A proline in a loop, with a glycine and charged residues close by, was the landmark of this site on a stress-response A/B barrel domain-containing protein from Desulfovibrionaceae. The binder was an antibody Fv.

Target: MLKHIVWWTLKDEAEGATGAENGRKMLEMLRGLEGRIPSLRSIDVSMEFLGSTTEPCQIILLSTHDDAEGLKAYAEHPEHMKCVEFIKKIVASRKAIDFIV

Starting Fv: VH: DVQLQESGPSLVKPSQTLSLTCSVTGDSVANDSWSWIRKFPGNRLEYMGFVLESGRAFYNPSLKSRISITRDTSKNQYYLDLNSVTTEDTATYYCANISGAYWGQGTLVTVSA VL: DIVLTQSPATLSVTPGNSVSLSCRASQSILKYLHWYQQKSHESPRLLIKYASILESGIPSRFSGSGSGTDFTLSINSVETEDFGMYFCQQVLKYPTTFGGGTKLEIK

Modelled complex:
């Protein structure tokens, strides 16, 4: 099983909205992928962080996939690409970790 | 090694609810997403629905509100309930994980008066 | 729903010869197609993922190709254990759908 973690910071303003407004839209779009992409086993998205957080982060995603092929199938999926097109306009930074359990 | 086994009645009367159990061994039912698939006489396969790791279920629109898929992590099982069955629901029912890597043996259910 | 049409319905072959099985989708499914084998009294067995990726433990005589609407499962040098039913499944969107199957039988 493969776990995919991505975290982002957002532009202060983009697409006629604040970073907070764009983040909530992004959260809803990413959560909406649940049950729409067969290679997506699970997805968790949050904008709520504890004070113990050390990394700059405004939104985080954790997803699970069977393997690297499942992750690739998710990444290239048309429904996911719709999210990517919006995220590219509003994101300031992105980091990702992919690991096997 | 993950293994799946269907259990339940082999004969159900029309208008009743068909209830099946899938028992999972070799992994926790909470660690994957699980589906029900049926094979009609004549080799037609139909994907019925699935339950995700979140516990959220999604169903084939062709089954409308007749279908429910649930799980019980304490028993390491997940379930199919199909309401208001007719003879057209006669099929071999399979449990499987969502990727298609693991399947049960299948159980034939006949709907007959 | 996305309709998958498999052809031929039945394919007779002498062991040692090679065969190709066709699956055609009613609309583009990119590479989002799986292939299964099902022998009598057994459950389906996943052979090929995403049109061309061989599942772990499947013999290398099986291969898959195609994208868009036209897909092929190839079996080089058919062996006696290969006889049975073969199904394609689209895995682009829910509800996922299956083809009607091809029966591979001894000639």
């Amino acid at each position: 099983m493969l776990k995919h973690i991505v975290w982002w910071t957002l532009k202060d303003e983009a697409e006629g909205a604040t970073g907070a407004e764009n983040g909530r839209k992004m959260l809803e779009m990413l959560r909406g992928l649940e049950g729409r992409i067969p290679s997506l086993r699970s997805i968790d998205v949050s904008m709520e962080f504890l004070g113990s957080t050390t990394e700059p982060c405004q939104i985080i995603l954790l997803s699970t996939h069977d393997d690297a092929e499942g992750l690739k199938a998710y990444a290239e999926h048309p429904e996911h690409m719709k999210c990517v097109e919006f995220i590219k306009k509003i994101v300031a930074s992105r980091k990702a970790i992919d690991f096997i359990v | 090694d993950v293994q799946l086994q269907e259990s339940g009645p082999s004969l159900v009367k029309p208008s009743q609810t068909l209830s099946l159990t899938c028992s999972v061994t070799g992994d926790s039912v909470a660690n994957d997403s699980w589906s029900w698939i049926r094979k009609f006489p004549g080799n037609r396969l139909e994907y019925m629905g699935f339950v995700l790791e979140s516990g959220r279920a999604f169903y084939n629109p062709s089954l409308k509100s007749r279908i429910s898929i649930t799980r019980d992590t304490s028993k390491n099982q997940y379930y199919l309930d199909l309401n208001s069955v007719t003879t057209e629901d006669t099929a071999t029912y399979y449990c499987a994980n969502i990727s298609g890597a693991y399947w049960g043996q299948g159980t034939l259910v006949t709907v007959s008066a | 729903d996305i309709v998958l049409t498999q052809s031929p319905a039945t394919l007779s072959v002498t062991p040692g010869n090679s065969v190709s099985l066709s699956c055609r989708a009613s609309q583009s499914i990119l590479k989002y197609l799986h292939w299964y084998q099902q022998k009598s009294h057994e459950s389906p067995r996943l052979l090929i993922k995403y049109a061309s990726i061989l599942e772990s433990g499947i013999p290398s005589r099986f291969s898959g190709s195609g994208s868009g609407t036209d897909f092929t499962l190839s079996i080089n040098s058919v062996e006696t254990e290969d006889f049975g039913m073969y199904f394609c499944q689209q895995v682009l969107k829910y509800p996922t759908t299956f083809g009607g199957g091809t029966k591979l039988e001894i000639k």

All structures and changes in binding described here came from computation, not experiment. Numbering is sequential along each chain. Binder residues carry VH or VL, and all others belong to the target.

The proline was Pro38. At the start, VL Tyr94 lay against it and the neighbouring Gly35 and Arg36. CDR-H2 covered Glu34 and Gly35, and CDR-H1 met the strand at Arg41. CDR-L1 and CDR-L2 faced the helical surface around Ala73. Each mutant was built on the baseline, the best design so far.

VH S54N/VL V91I left predicted binding essentially unchanged, so the baseline stayed. VH Asn54 kept the serine's hydrogen bond to Glu34, and the larger VL Ile91 reached Pro38 better than valine had. Lost contacts with Arg41, Ser42 and Thr64 may have offset that gain.

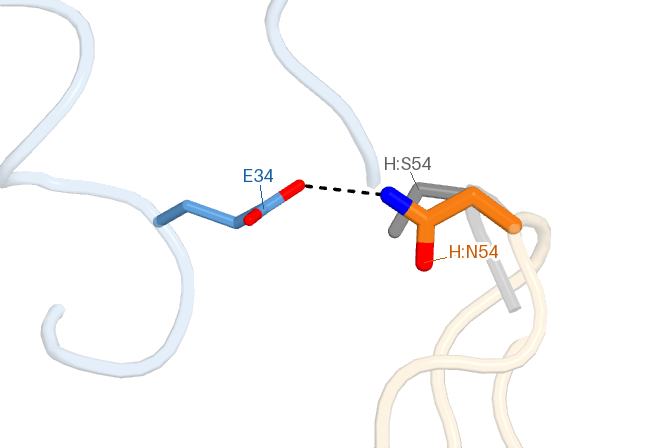
VH S54N beside Glu34, with the old side chain gray, the new one orange and target residues blue. Each close-up shows one of several predicted models, with close polar atoms joined by dashes; the text goes by what most predictions agree on, which may be fewer bonds.

VH L52W/S54K reduced predicted binding. Tryptophan rested on Glu34 as leucine had, but VH Lys54 gave up the hydrogen bond to Glu34 for a salt bridge with Asp44. VH Phe58 also left Gly35, suggesting that the longer side chains disturbed the fit of CDR-H2.

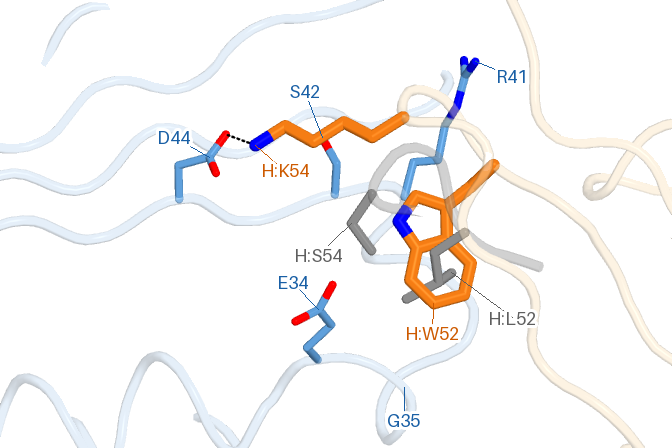
VH L52W/S54K with Glu34, Gly35 and Asp44.

With VL K31Y/Y50W, predicted affinity increased, and this mutant became the baseline. VL Lys31 had made no steady contact, whereas tyrosine lay against Ala73 and hydrogen-bonded to Glu76. VL Trp50 retained Glu69 and Ala73 and extended to Ser39. Broad rings plausibly suited a helix face left open by a small alanine, even though VH lost hydrogen bonds to Thr64 and Asp66.

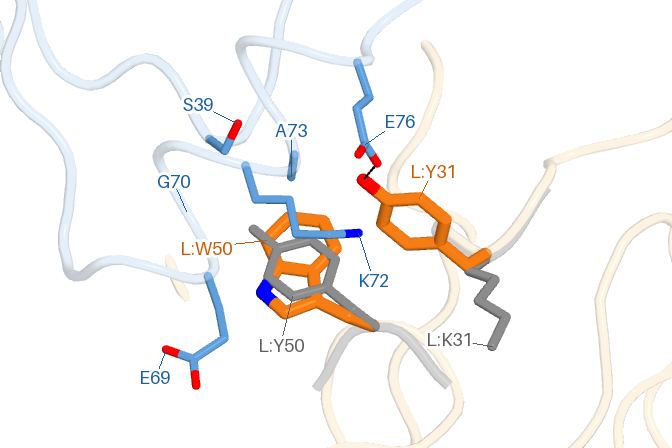
VL K31Y/Y50W with Ser39, Glu69, Ala73 and Glu76.

VH E53I/VL Y94R was inferior by the score. In the new baseline, VH Glu53 formed a salt bridge with Arg41, and isoleucine replaced this with nonpolar contact. VL Arg94 traded the tyrosine's coverage of Gly35, Arg36 and Pro38 for a hydrogen bond to the Gly35 backbone. Either change could have been responsible.

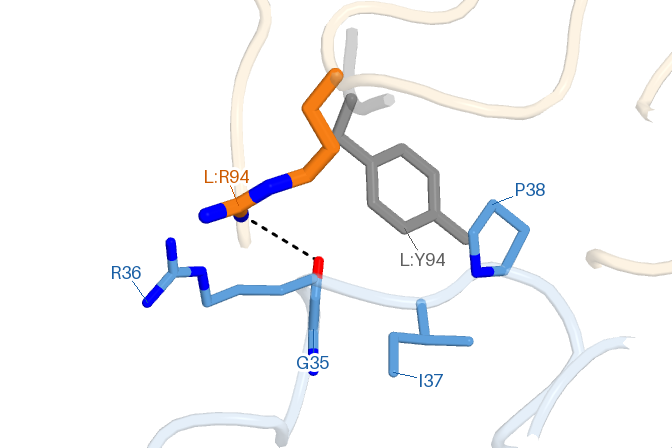
VL Y94R with Gly35, Arg36 and Pro38.

Predicted affinity decreased sharply with VH D32T/VL Y94D. The salt bridge from VH Asp32 to Arg41 became a neutral hydrogen bond. VL Asp94 only grazed Gly35 and Arg36, and VL Trp50 lost Glu69. A short, charged side chain was probably a poor cover for the proline loop.

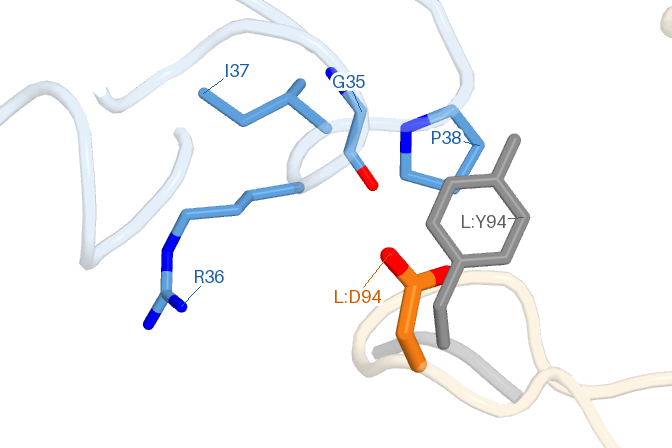
VL Y94D with Gly35, Arg36 and Pro38.

VH E53W/VL Y31Q was predicted to be very harmful. The edits removed the VH Glu53 salt bridge to Arg41 and the VL Tyr31 ring on Ala73. The complex could not be modelled reliably, so there were no new contacts to explain the loss.

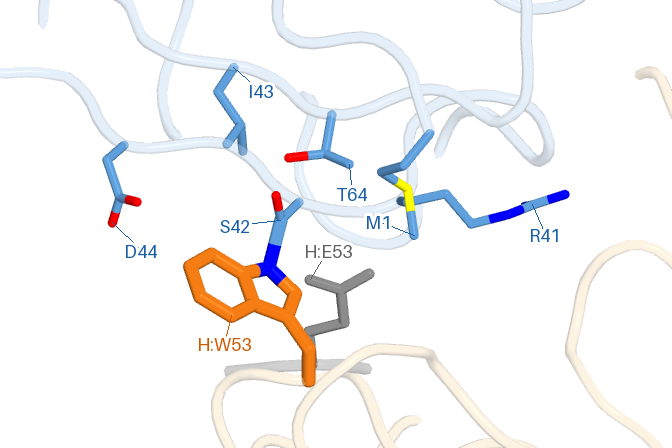
VH E53W with Arg41, Ser42 and Thr64.

For VH R56L/VL Y32H, predicted binding was greatly reduced, again with an uncertain placement of the antibody. VH Arg56 had paired with Glu34, which leucine cannot do. VL Tyr32 had rested on Ala73 and His77 and hydrogen-bonded to their backbone, a reach that the shorter histidine may have lacked.

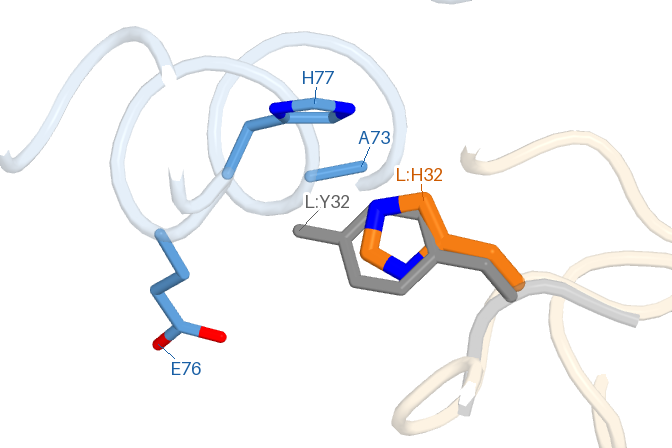
VL Y32H, laid onto the baseline's pose, with Ala73, Glu76 and His77.

VL I53Y/Y94M lowered predicted affinity. VL Tyr53 touched Glu69 just as isoleucine had. VL Met94 kept Pro38 but let go of Gly35 and Arg36, so the pair covered less of the loop and added no new partner.

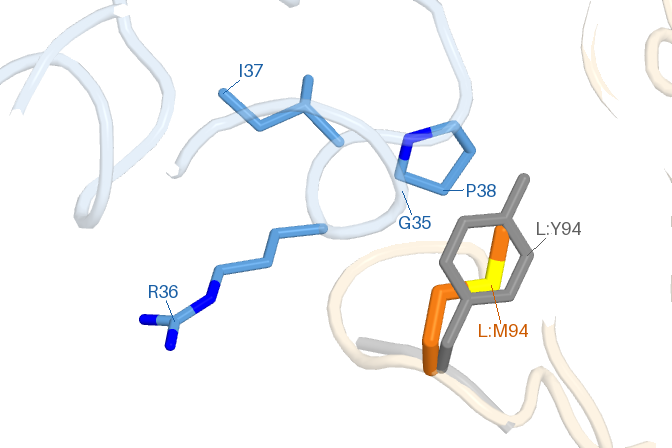
VL Y94M with Gly35, Arg36 and Pro38.

VH D32W/VL V91P was predicted to be harmful. Proline preserved the valine's contact with Pro38, but VH Trp32 merely brushed Arg41 and Asp66. Losing the aspartate's salt bridge to Arg41 was the likelier cause, although proline could also have strained CDR-L3.

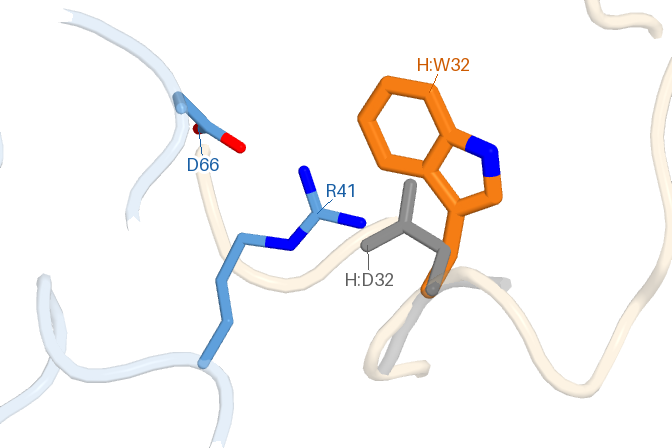
VH D32W with Arg41 and Asp66.

By the score, VH F50Y/F58N was inferior. VH Tyr50 added a hydrogen bond to the Gly35 backbone, and VL Tyr31 gained packing on Glu76. However, VH Asn58 largely abandoned the surface of Glu34 and Gly35, and VL Val91 lost Pro38. Glycine leaves the backbone open to a flat ring, and that cover may have mattered more than the added bond.

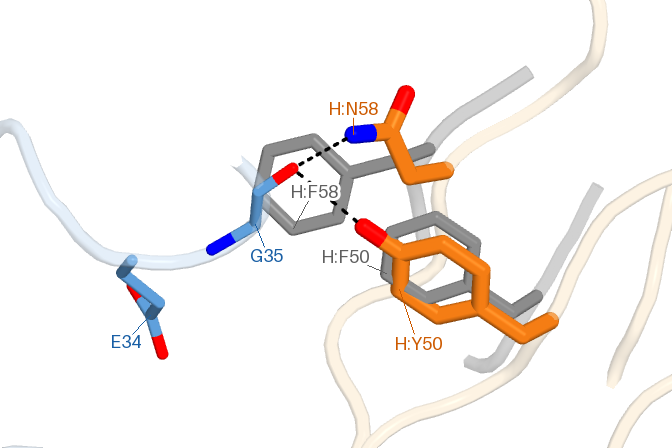
VH F50Y/F58N with Glu34 and Gly35.

Predicted binding fell steeply with VL Y31K/Y94R. Restoring the original lysine removed the ring on Ala73 and its bond to Glu76, while arginine displaced the ring over the proline loop. No dependable pose emerged, leaving the share of each edit unknown.

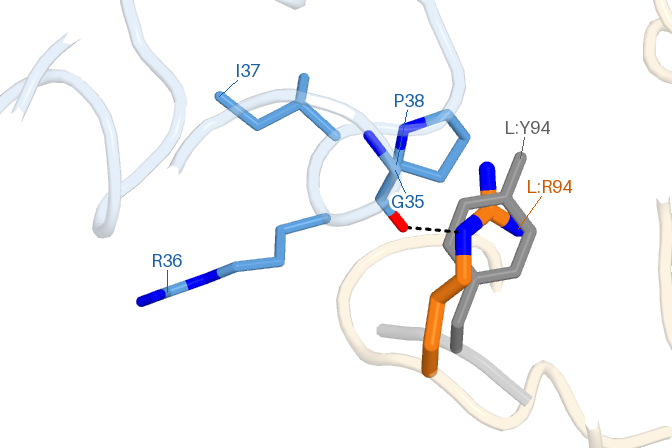
VL Y94R with Gly35, Arg36 and Pro38.

VH S33R/E53I improved predicted binding and was carried forward as the baseline. VH Ser33 had hydrogen-bonded to the Arg41 backbone. Arginine instead reached the backbone of Pro38 and Leu40 and lay along Arg41, despite their like charges. VH Ile53 again exchanged a salt bridge for packing on Arg41 while keeping Ser42. Arginine's length and hydrogen-bond donors plausibly suited the loop's carbonyls, and the earlier loss with VH E53I/VL Y94R now pointed more toward the VL edit.

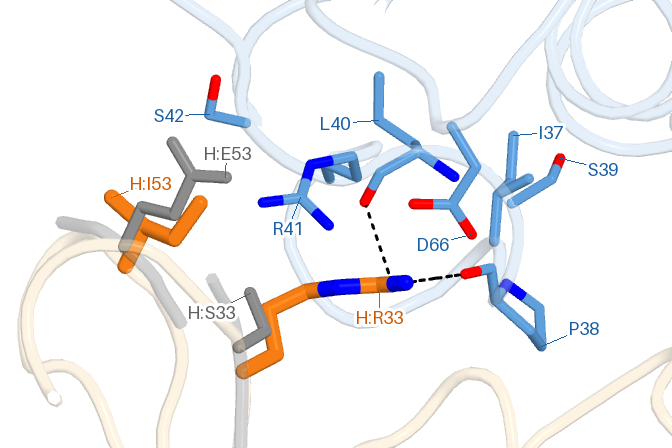
VH S33R/E53I with Pro38, Leu40, Arg41 and Ser42.

VH R33A/VL Y94R caused a large decrease in predicted affinity. Alanine could not bond to Pro38 or Leu40 and scarcely reached Arg41, and the backbone of VH Asn31 lost its bond to Arg41 too. VL Arg94 touched only Gly35. Renewed contact between VH Phe58 and Glu34 did not appear to compensate.

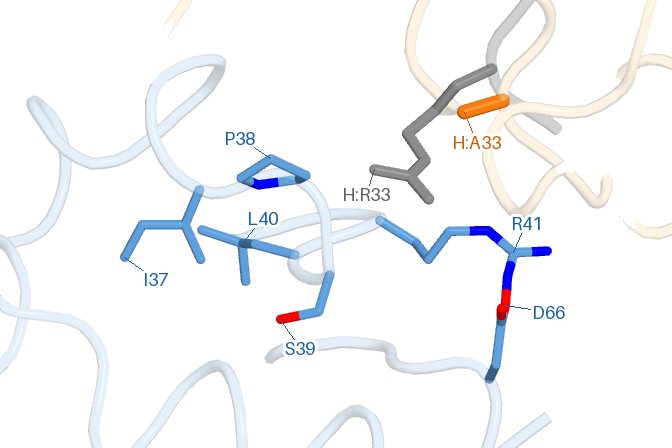
VH R33A with Pro38, Leu40 and Arg41.

VH N31R/S54Y was far inferior by the score. VH Arg31 kept the backbone bond to Arg41, while VH Tyr54 left Glu34 for Asp44, as lysine had. That shift, or more positive charge near Arg41, may have hurt, but the contacts did not explain so large a drop.

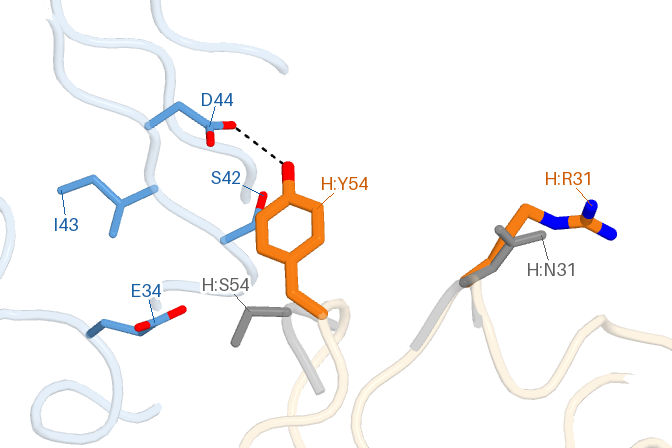
VH N31R/S54Y with Glu34, Ser42 and Asp44.

VL Y94L/T96L was predicted to be helpful and became the baseline. VL Leu94 gave up the tyrosine's packing and only skimmed Gly35 and Arg36. VL Leu96, however, settled against Pro38, where threonine had made no steady contact. Nonpolar cover of the proline could apparently come from another position, so a ring at VL 94 was not essential.

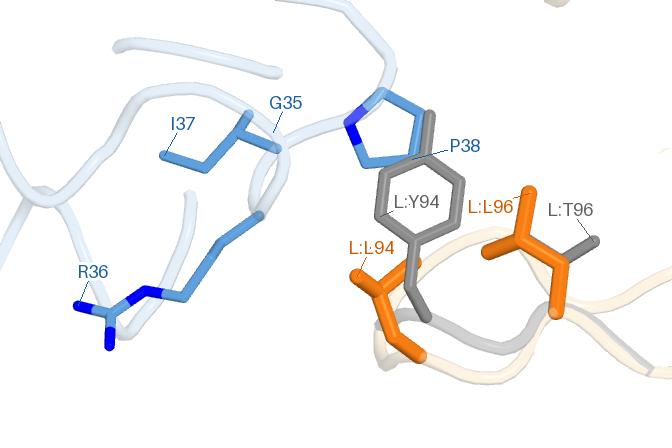
VL Y94L/T96L with Gly35, Arg36 and Pro38.

That mutant was the best overall. It combined VH S33R/E53I with VL K31Y/Y50W/Y94L/T96L, had a confidently modelled interface, and was far superior to the start in predicted binding.

Final Fv: VH: DVQLQESGPSLVKPSQTLSLTCSVTGDSVANDRWSWIRKFPGNRLEYMGFVLISGRAFYNPSLKSRISITRDTSKNQYYLDLNSVTTEDTATYYCANISGAYWGQGTLVTVSA VL: DIVLTQSPATLSVTPGNSVSLSCRASQSILYYLHWYQQKSHESPRLLIKWASILESGIPSRFSGSGSGTDFTLSINSVETEDFGMYFCQQVLKLPLTFGGGTKLEIK

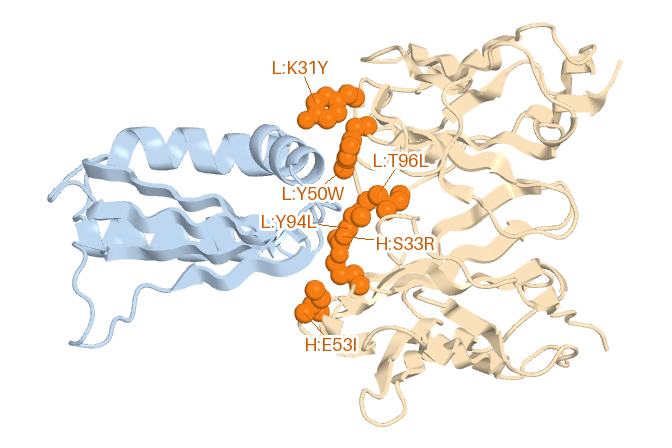
The final complex, with the target pale blue, the binder pale orange and side chains that differ from the start as orange spheres.

The predictions favored aromatic side chains at VL 31, 32 and 50 over the Ala73 helix, with tyrosines bonding to Glu76 and the nearby backbone. They favored nonpolar cover of Pro38, supplied by VL Leu96 with leucine at VL 94, and of Gly35, supplied by VH Phe50, Leu52 and Phe58. Around Arg41, the preferred set was VH Asp32 for the salt bridge, VH Ile53 for packing and VH Arg33 for the Pro38 and Leu40 backbone. Glu34 was best served by VH Arg56 and a small polar residue at VH 54. VL Leu30 and Leu92 on Pro78 and the VL Lys49 salt bridge to Asp67 were present in both the first and final designs but went untested.

The predictions disfavored mutants with a charge at VL 94, a long side chain at VH 54, no aspartate at VH 32, or a lost ring at VL 31, VL 32 or VH 58. Because every edit came paired with another, these preferences remained inferences about individual positions.